The target was an SH3 domain-containing protein from Nonomuraea, possibly represented here by a single domain. Its site comprised several strands and adjoining loops, where acidic side chains lay among aromatic and aliphatic ones.

Target sequence: MHVRQSAVTGLLACAALGGLLTAPPAGALQMHDFTVDGVAIRSEPRAGAAPNGLGNPGDGFEPNRSAEHELYRCDERFDSTLWYHGRNATTGVVGWVPACHLIDPD

The binder was a nanobody (VHH), which began as: EVQLVESGGGVVQPGGSLRLSCAASGFFDSIRGMYWYRQAAGIERELIASITRGDRTYYVDSVKGRFTISRDNSENTMYLQMNSLRAEDTGLYYCTAEVAERLSDGYYRYTAYWGQGTLVTVSS

Folding the sequences together gives this model.
Amino acid sequence: MHVRQSAVTGLLACAALGGLLTAPPAGALQMHDFTVDGVAIRSEPRAGAAPNGLGNPGDGFEPNRSAEHELYRCDERFDSTLWYHGRNATTGVVGWVPACHLIDPD
Amino acid sequence: EVQLVESGGGVVQPGGSLRLSCAASGFFDSIRGMYWYRQAAGIERELIASITRGDRTYYVDSVKGRFTISRDNSENTMYLQMNSLRAEDTGLYYCTAEVAERLSDGYYRYTAYWGQGTLVTVSS
């Protein structure tokens, strides 16, 4: 018999320090974030492709590859032929996002 | 207008080391980041390491602890130091630079430039 509740000093939950932020999550991936609400995460890297879901600022986007594809105009200042394939870090939605809808990682 | 040239590939025994270089010429206003990809035969290219303008680095798990990405102070050359090489590291290694280029009408266009690749073969 064994009780697997090695809740071990469950003291890892130091996240209770409300006013003190811990170091950023140790994401091994380069974390981009969405520039605006409602960014489509598309099934294909083109404007007409159906979205698999959306991304919003704060969600985070974890790219696994990038490629040059159809020119996409994000707004009156930015466009992109560069697209990232990746995953919304909050919702898990996977797909393509033009680079101009992602904040630079620095 | 931006050209990337990889070098440093070759044949090496398992456990050996290689250092790849990616020299950039004709770089423009800003570099978003530089990346190493590799492609084994019959497989899509995979991102393996990246470095940002602020020198933040990323590695996939399969190379973490064995590979180190860096760039020189001029920011015109990126390196990939590969240690403890294994047979599964065999492949064509590409560098890329992702940039935001300012266009004549004031737009910023995000785009990427790629090198031609340098071959790494790990065999005994």
């Amino acid at each position: 018999m064994h009780v697997r509740q090695s809740a071990v000093t469950g003291l890892l939950a130091c996240a209770a320090l409300g006013g003190l932020l811990t170091a950023p999550p140790a994401g091994a991936l380069q974390m981009h974030d969405f520039t605006v609400d409602g960014v489509a995460i598309r099934s294909e890297p083109r404007a007409g492709a159906a979205p698999n879901g959306l991304g919003n600022p704060g969600d985070g986007f974890e790219p696994n590859r990038s490629a040059e594809h159809e020119l996409y105009r994000c707004d009156e200042r930015f466009d992109s032929t560069l697209w990232y394939h990746g995953r919304n870090a909050t919702t898990g939605v996977v797909g393509w996002v033009p680079a101009c809808h992602l904040i630079d990682p620095d | 207008e931006v050209q990337l040239v990889e070098s440093g590939g070759g044949v090496v025994q398992p456990g050996g080391s290689l250092r790849l270089s990616c020299a950039a010429s004709g770089f423009f206003d800003s570099i978003r980041g530089m990346y190493w990809y590799r492609q084994a035969a019959g497989i899509e290219r995979e991102l393996i390491a990246s470095i940002t303008r602020g020198d933040r680095t990323y590695y996939v798990d399969s190379v973490k602890g064995r590979f180190t990405i860096s760039r020189d102070n001029s920011e015109n050359t990126m390196y990939l130091q590969m240690n403890s090489l294994r047979a599964e590291d065999t492949g064509l290694y590409y560098c890329t630079a992702e940039v935001a280029e300012r266009l004549s009408d004031g737009y910023y266009r995000y785009t990427a430039y790629w090198g031609q690749g340098t071959l790494v073969t790990v065999s005994s």

Nothing was measured experimentally; all structures and effects on binding were predicted by computation. Residues are numbered sequentially along each chain, not by an antibody scheme.

In the starting model, the binder's CDR3 paired backbone to backbone with target R77, D79, T81 and L82, while CDR1 and CDR2 reached loops around target Q30 and D104 to D106. Each round modified the parent sequence, meaning the best design so far, and was judged against it.

In round 1, the CDR3 substitution R109V was predicted to impair binding severely. The arginine had formed a salt bridge with target D79 and rested against target L71, whereas the valine variant could not be placed reliably. A short, neutral side chain probably lacked the reach and charge this acidic surface favored.

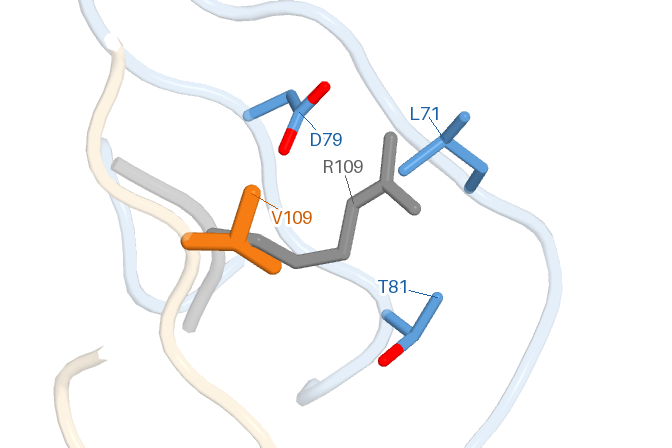
R109V overlaid on the parent's pose near target L71, D79 and T81, with the old side chain gray, the new one orange and target residues blue. Each close-up shows one of several predicted models, with close polar atoms joined by dashes; the text counts only contacts that most of the models share.

Round 2 introduced T111S, also in CDR3, which was predicted to be helpful and entered the parent sequence. Threonine had hydrogen-bonded to target E68 and T81, while serine only grazed these residues and L82. Binder Y107 also lost its hydrogen bond to the target D75 backbone. These losses did not explain the gain, though a smaller residue may have eased the loop's fit.

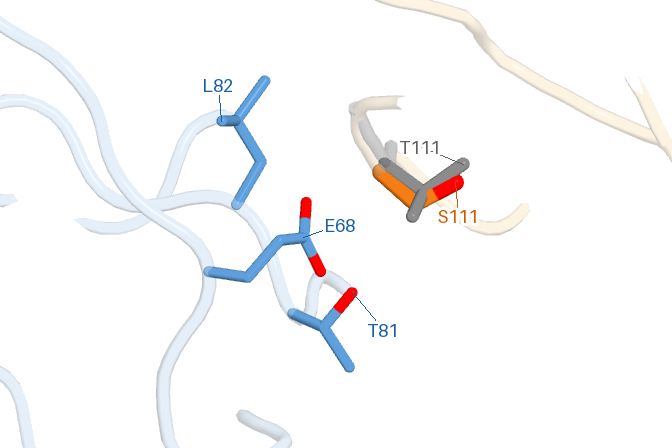
T111S beside target E68, T81 and L82.

S111D, in round 3, was predicted to be very harmful. Serine's light contacts gave way to a complex with no dependable arrangement, plausibly because the new carboxylate was repelled by target E68.

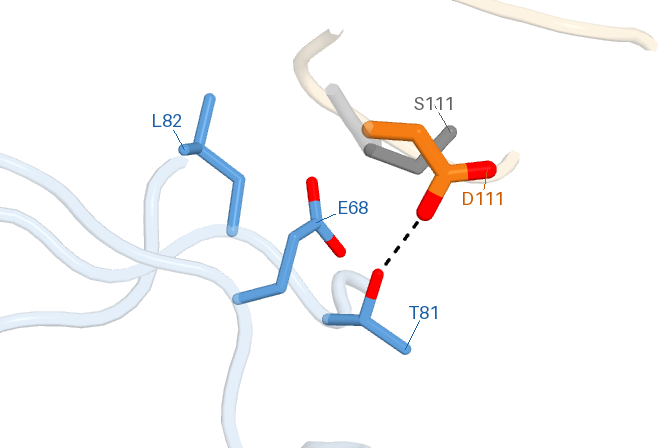
S111D with target E68, T81 and L82.

Round 4 tested R56D/S111D, and binding was again predicted to be greatly impaired. In CDR2, R56 had lain against target D106, so both substitutions put negative charge near target acids, and no convincing bound structure emerged. Since S111D was already so damaging alone, the effect of R56D remained unknown.

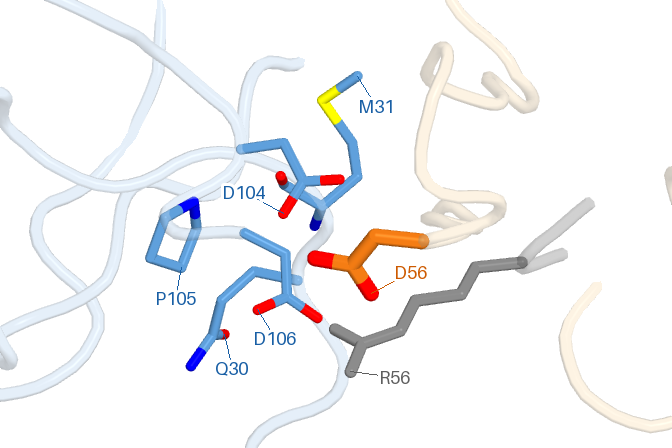
R56D near target Q30, D104, P105 and D106.

The CDR3 pair S111L/A112L was predicted to be harmful in round 5. Binder L111 made only the marginal contacts that serine had. Binder L112 kept alanine's contact and backbone hydrogen bond with target E68 and also reached target S66, A67 and L82. The wider contact did not account for the decline, although the added bulk may have strained the loop.

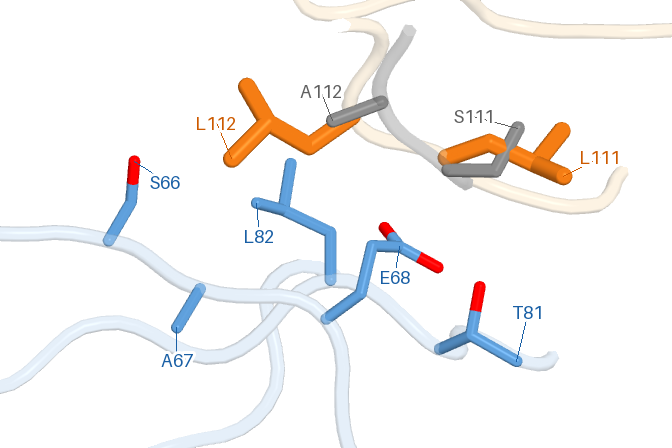
S111L/A112L among target S66, A67, E68, T81 and L82.

In round 6, T52N in CDR2 was predicted to impair binding. Asparagine exchanged threonine's packing against target Q30 for a hydrogen bond to target D106, and binder Y35, Y37 and A112 gained contacts with target Y84, R65 and L82, respectively. However, binder R32 lost its salt bridge to target D104, and binder E98 its hydrogen bond to target S66. Those losses may have outweighed the gains.

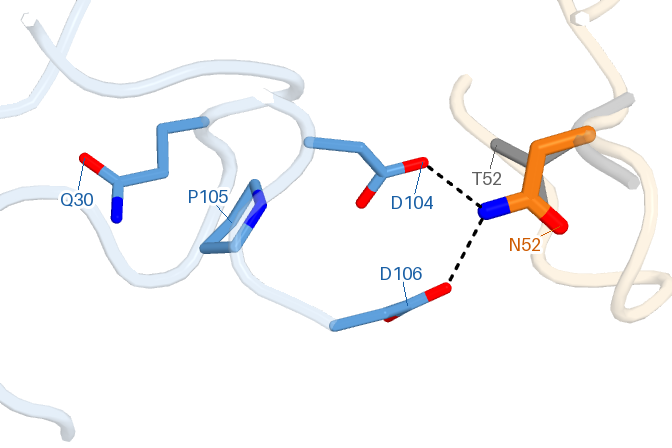
T52N beside target Q30, D104, P105 and D106.

Round 7 brought Y107F/Y110G to CDR3, a combination predicted to be highly harmful. Binder Y107 had hydrogen-bonded to target R73 and lain along target E76 to D79. Binder Y110 had nestled against target F78, S80, A99 and C100 while pairing with the target backbone. The variant had no well-defined binding mode. Losing a hydroxyl, removing a ring or loosening the backbone with glycine could each have contributed.

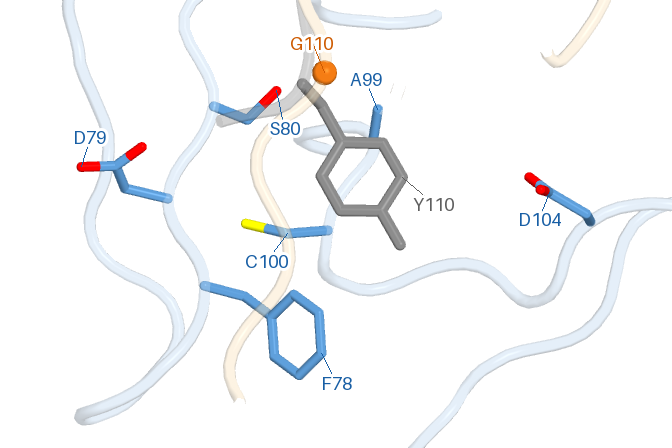
Y110G overlaid on the parent's pose, near target F78, S80, A99 and C100.

R109Y, in round 8, was predicted to impair binding sharply. Arginine had maintained its contacts with target L71 and D79 despite the nearby positive charge of target R73, but with tyrosine the binder's placement became uncertain. That both a small and a large neutral replacement fared badly suggested that the salt bridge mattered more than bulk.

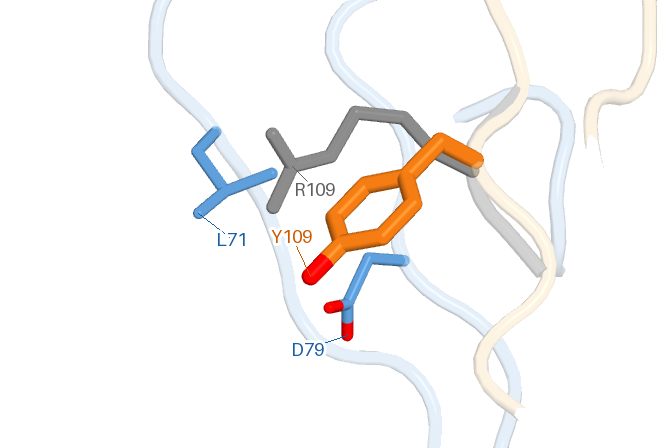
R109Y with target L71 and D79.

In round 9, the CDR2 substitution Y58T was predicted to be harmless, leaving binding about unchanged. Threonine lay against target L29 and Q30 as tyrosine had, so the ring appeared dispensable. Without a clear gain, the parent sequence kept Y58.

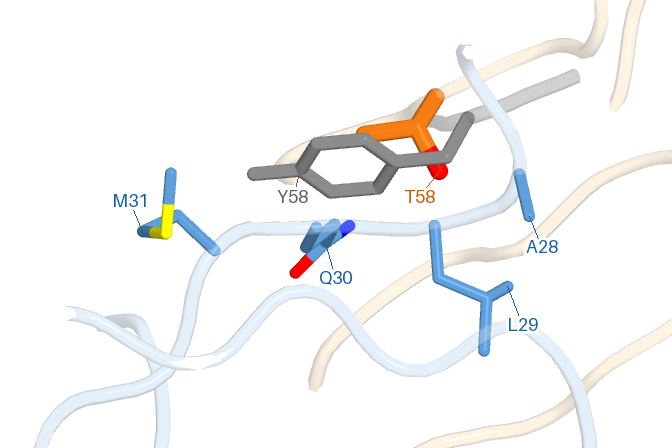
Y58T beside target A28, L29, Q30 and M31.

Round 10 combined Y35F/S111D and was predicted to be strongly harmful. In CDR1, Y35 had only brushed target Y84, and the variant yielded no trustworthy complex. Aspartate near target E68 could have sufficed for this result, leaving the value of the tyrosine hydroxyl unresolved.

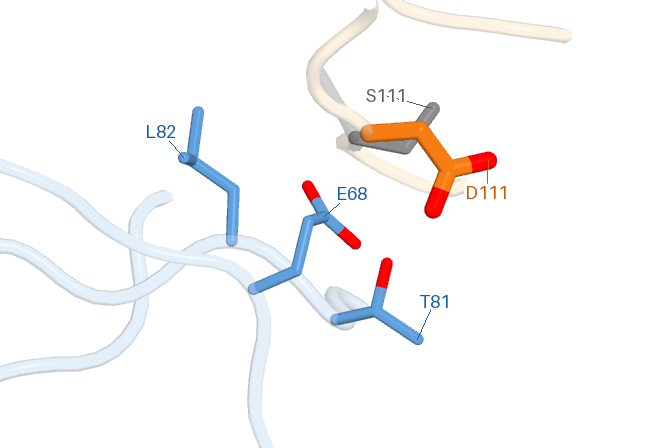
S111D overlaid on the parent's pose, with target E68, T81 and L82.

With G33I/E98D, round 11 was predicted to improve binding, and both substitutions were carried forward. In CDR1, glycine had made no steady contact, whereas isoleucine reached target Q30 and P105. In CDR3, the shorter aspartate kept glutamate's packing against target L82 and Y84 and its hydrogen bond to Y84, but not the bond to target S66. Binder Y58 also lost contact with target L29. The new hydrophobic packing was a plausible benefit, but neither substitution was tested alone.

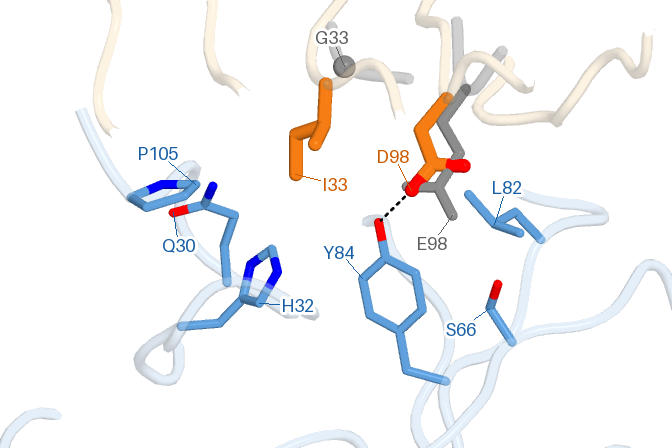
G33I/E98D with target Q30, S66, L82, Y84 and P105.

Round 12 repeated Y58T, which this time was predicted to be helpful and joined the parent sequence. Tyrosine had been resting on target A28 and Q30; threonine stayed against A28 and hydrogen-bonded to its backbone, although binder I33 lost contact with target P105. That bond had been absent in round 9, suggesting that the intervening substitutions had brought the target loop within reach of a short polar side chain.

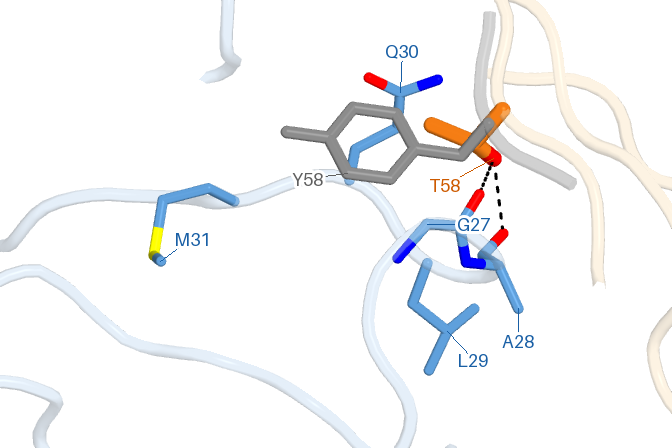
Y58T along target G27 to M31.

S111A was predicted to be harmless in round 13, but offered no clear advantage and was not kept. Like serine, alanine only skimmed target E68, T81 and L82, while binder Y110 lost a backbone hydrogen bond to target T81. Small size and neutrality thus seemed more important here than a hydroxyl.

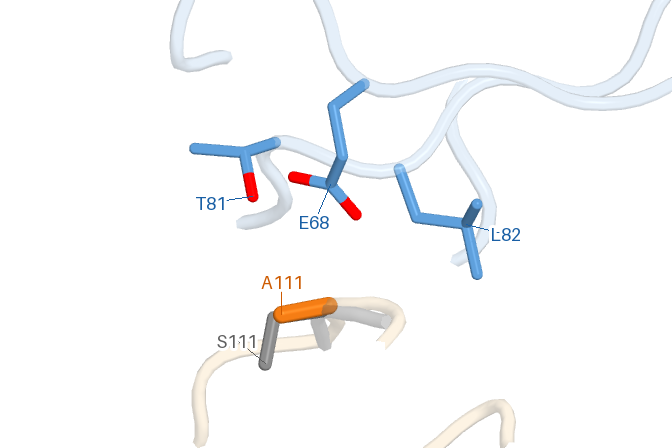
S111A near target E68, T81 and L82, with the parent overlaid on the variant's pose.

In round 14, D98T was predicted to impair binding. Threonine preserved the contact with target L82 but lost aspartate's hydrogen bond to target Y84, and binder R32 lost its own bond to that tyrosine. The carboxylate may therefore have organized a small polar network linking CDR1 and CDR3 to the target.

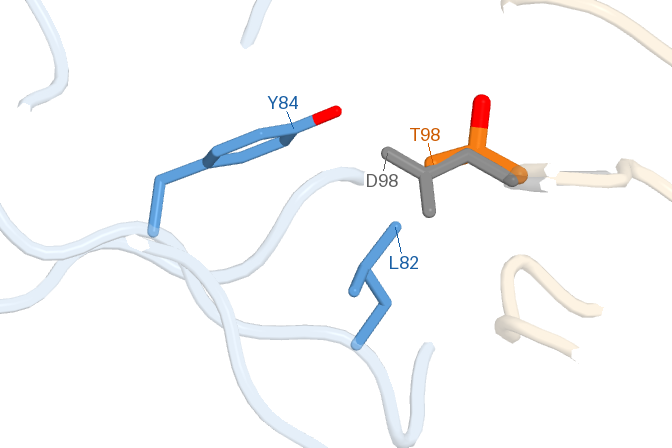
D98T beside target L82 and Y84.

Round 15 made the CDR2 pair T52R/T58Y, predicted to be severely harmful. Binder R52 touched target P105 in place of threonine's contact with target Q30 and hydrogen bond to target D106. Binder Y58 lay on target L29 and Q30, giving up the bond to A28. Elsewhere, binder R32, I33 and L47 lost contacts with target Y84, Q30 and A28, respectively, though binder Y107 gained a hydrogen bond to target D79. The larger side chains may together have displaced this side of the interface.

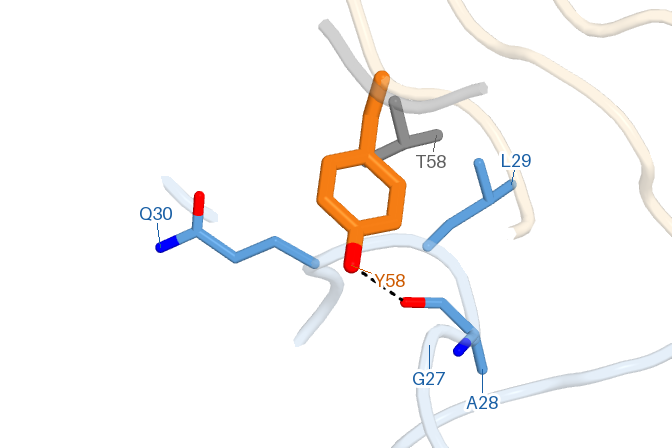
T58Y with target G27, A28, L29 and Q30.

D98Y, in round 16, was predicted to impair binding greatly. Where aspartate had engaged target L82 and Y84, the tyrosine variant had no reliably modelled position. The ring probably crowded these residues, besides removing the carboxylate.

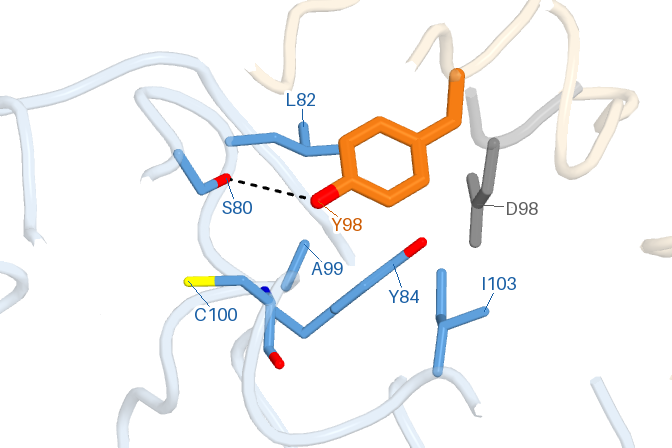
D98Y among target S80, L82, Y84, A99, C100 and I103.

The best design overall came from round 12. It carried G33I/Y58T/E98D/T111S, had a confidently modelled interface, and was predicted to bind far better than the starting nanobody.

Final sequence: EVQLVESGGGVVQPGGSLRLSCAASGFFDSIRIMYWYRQAAGIERELIASITRGDRTTYVDSVKGRFTISRDNSENTMYLQMNSLRAEDTGLYYCTADVAERLSDGYYRYSAYWGQGTLVTVSS

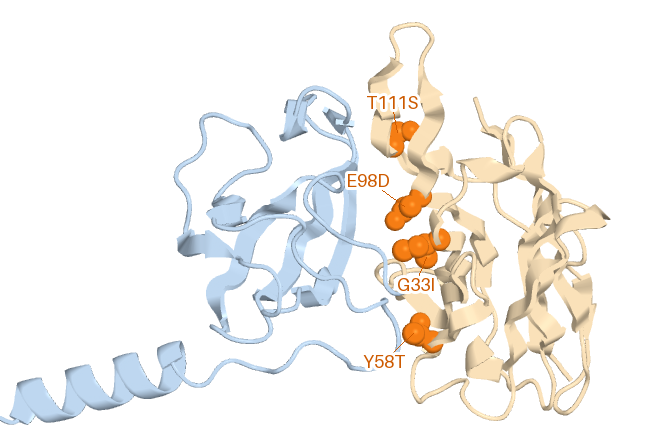
The final complex, with the target pale blue, the binder pale orange and side chains that differ from the start as orange spheres.

Taken together, the predictions favored a binder anchored by CDR3, with the backbones of Y108 and Y110 paired along target R77 to L82 and the rings of Y107, Y108 and Y110 around target F78. They favored arginine at binder position 109, facing target D79, and an acid at 98 to accept a hydrogen bond from target Y84. Near target E68, small neutral residues fared best, namely serine or alanine at binder position 111, with alanine retained at 112.

Against the target loops, the favored design used binder R32 to pair with target D104, I33 to pack against target Q30, and compact threonines at 52 and 58 to hydrogen-bond to target D106 and the A28 backbone. The predictions disfavored aspartate at binder position 111, valine or tyrosine at 109, threonine or tyrosine at 98, and asparagine at 52. They also disfavored enlarging 111 and 112 together, enlarging 52 and 58 together, and trimming the tyrosines at 107 and 110 in combination.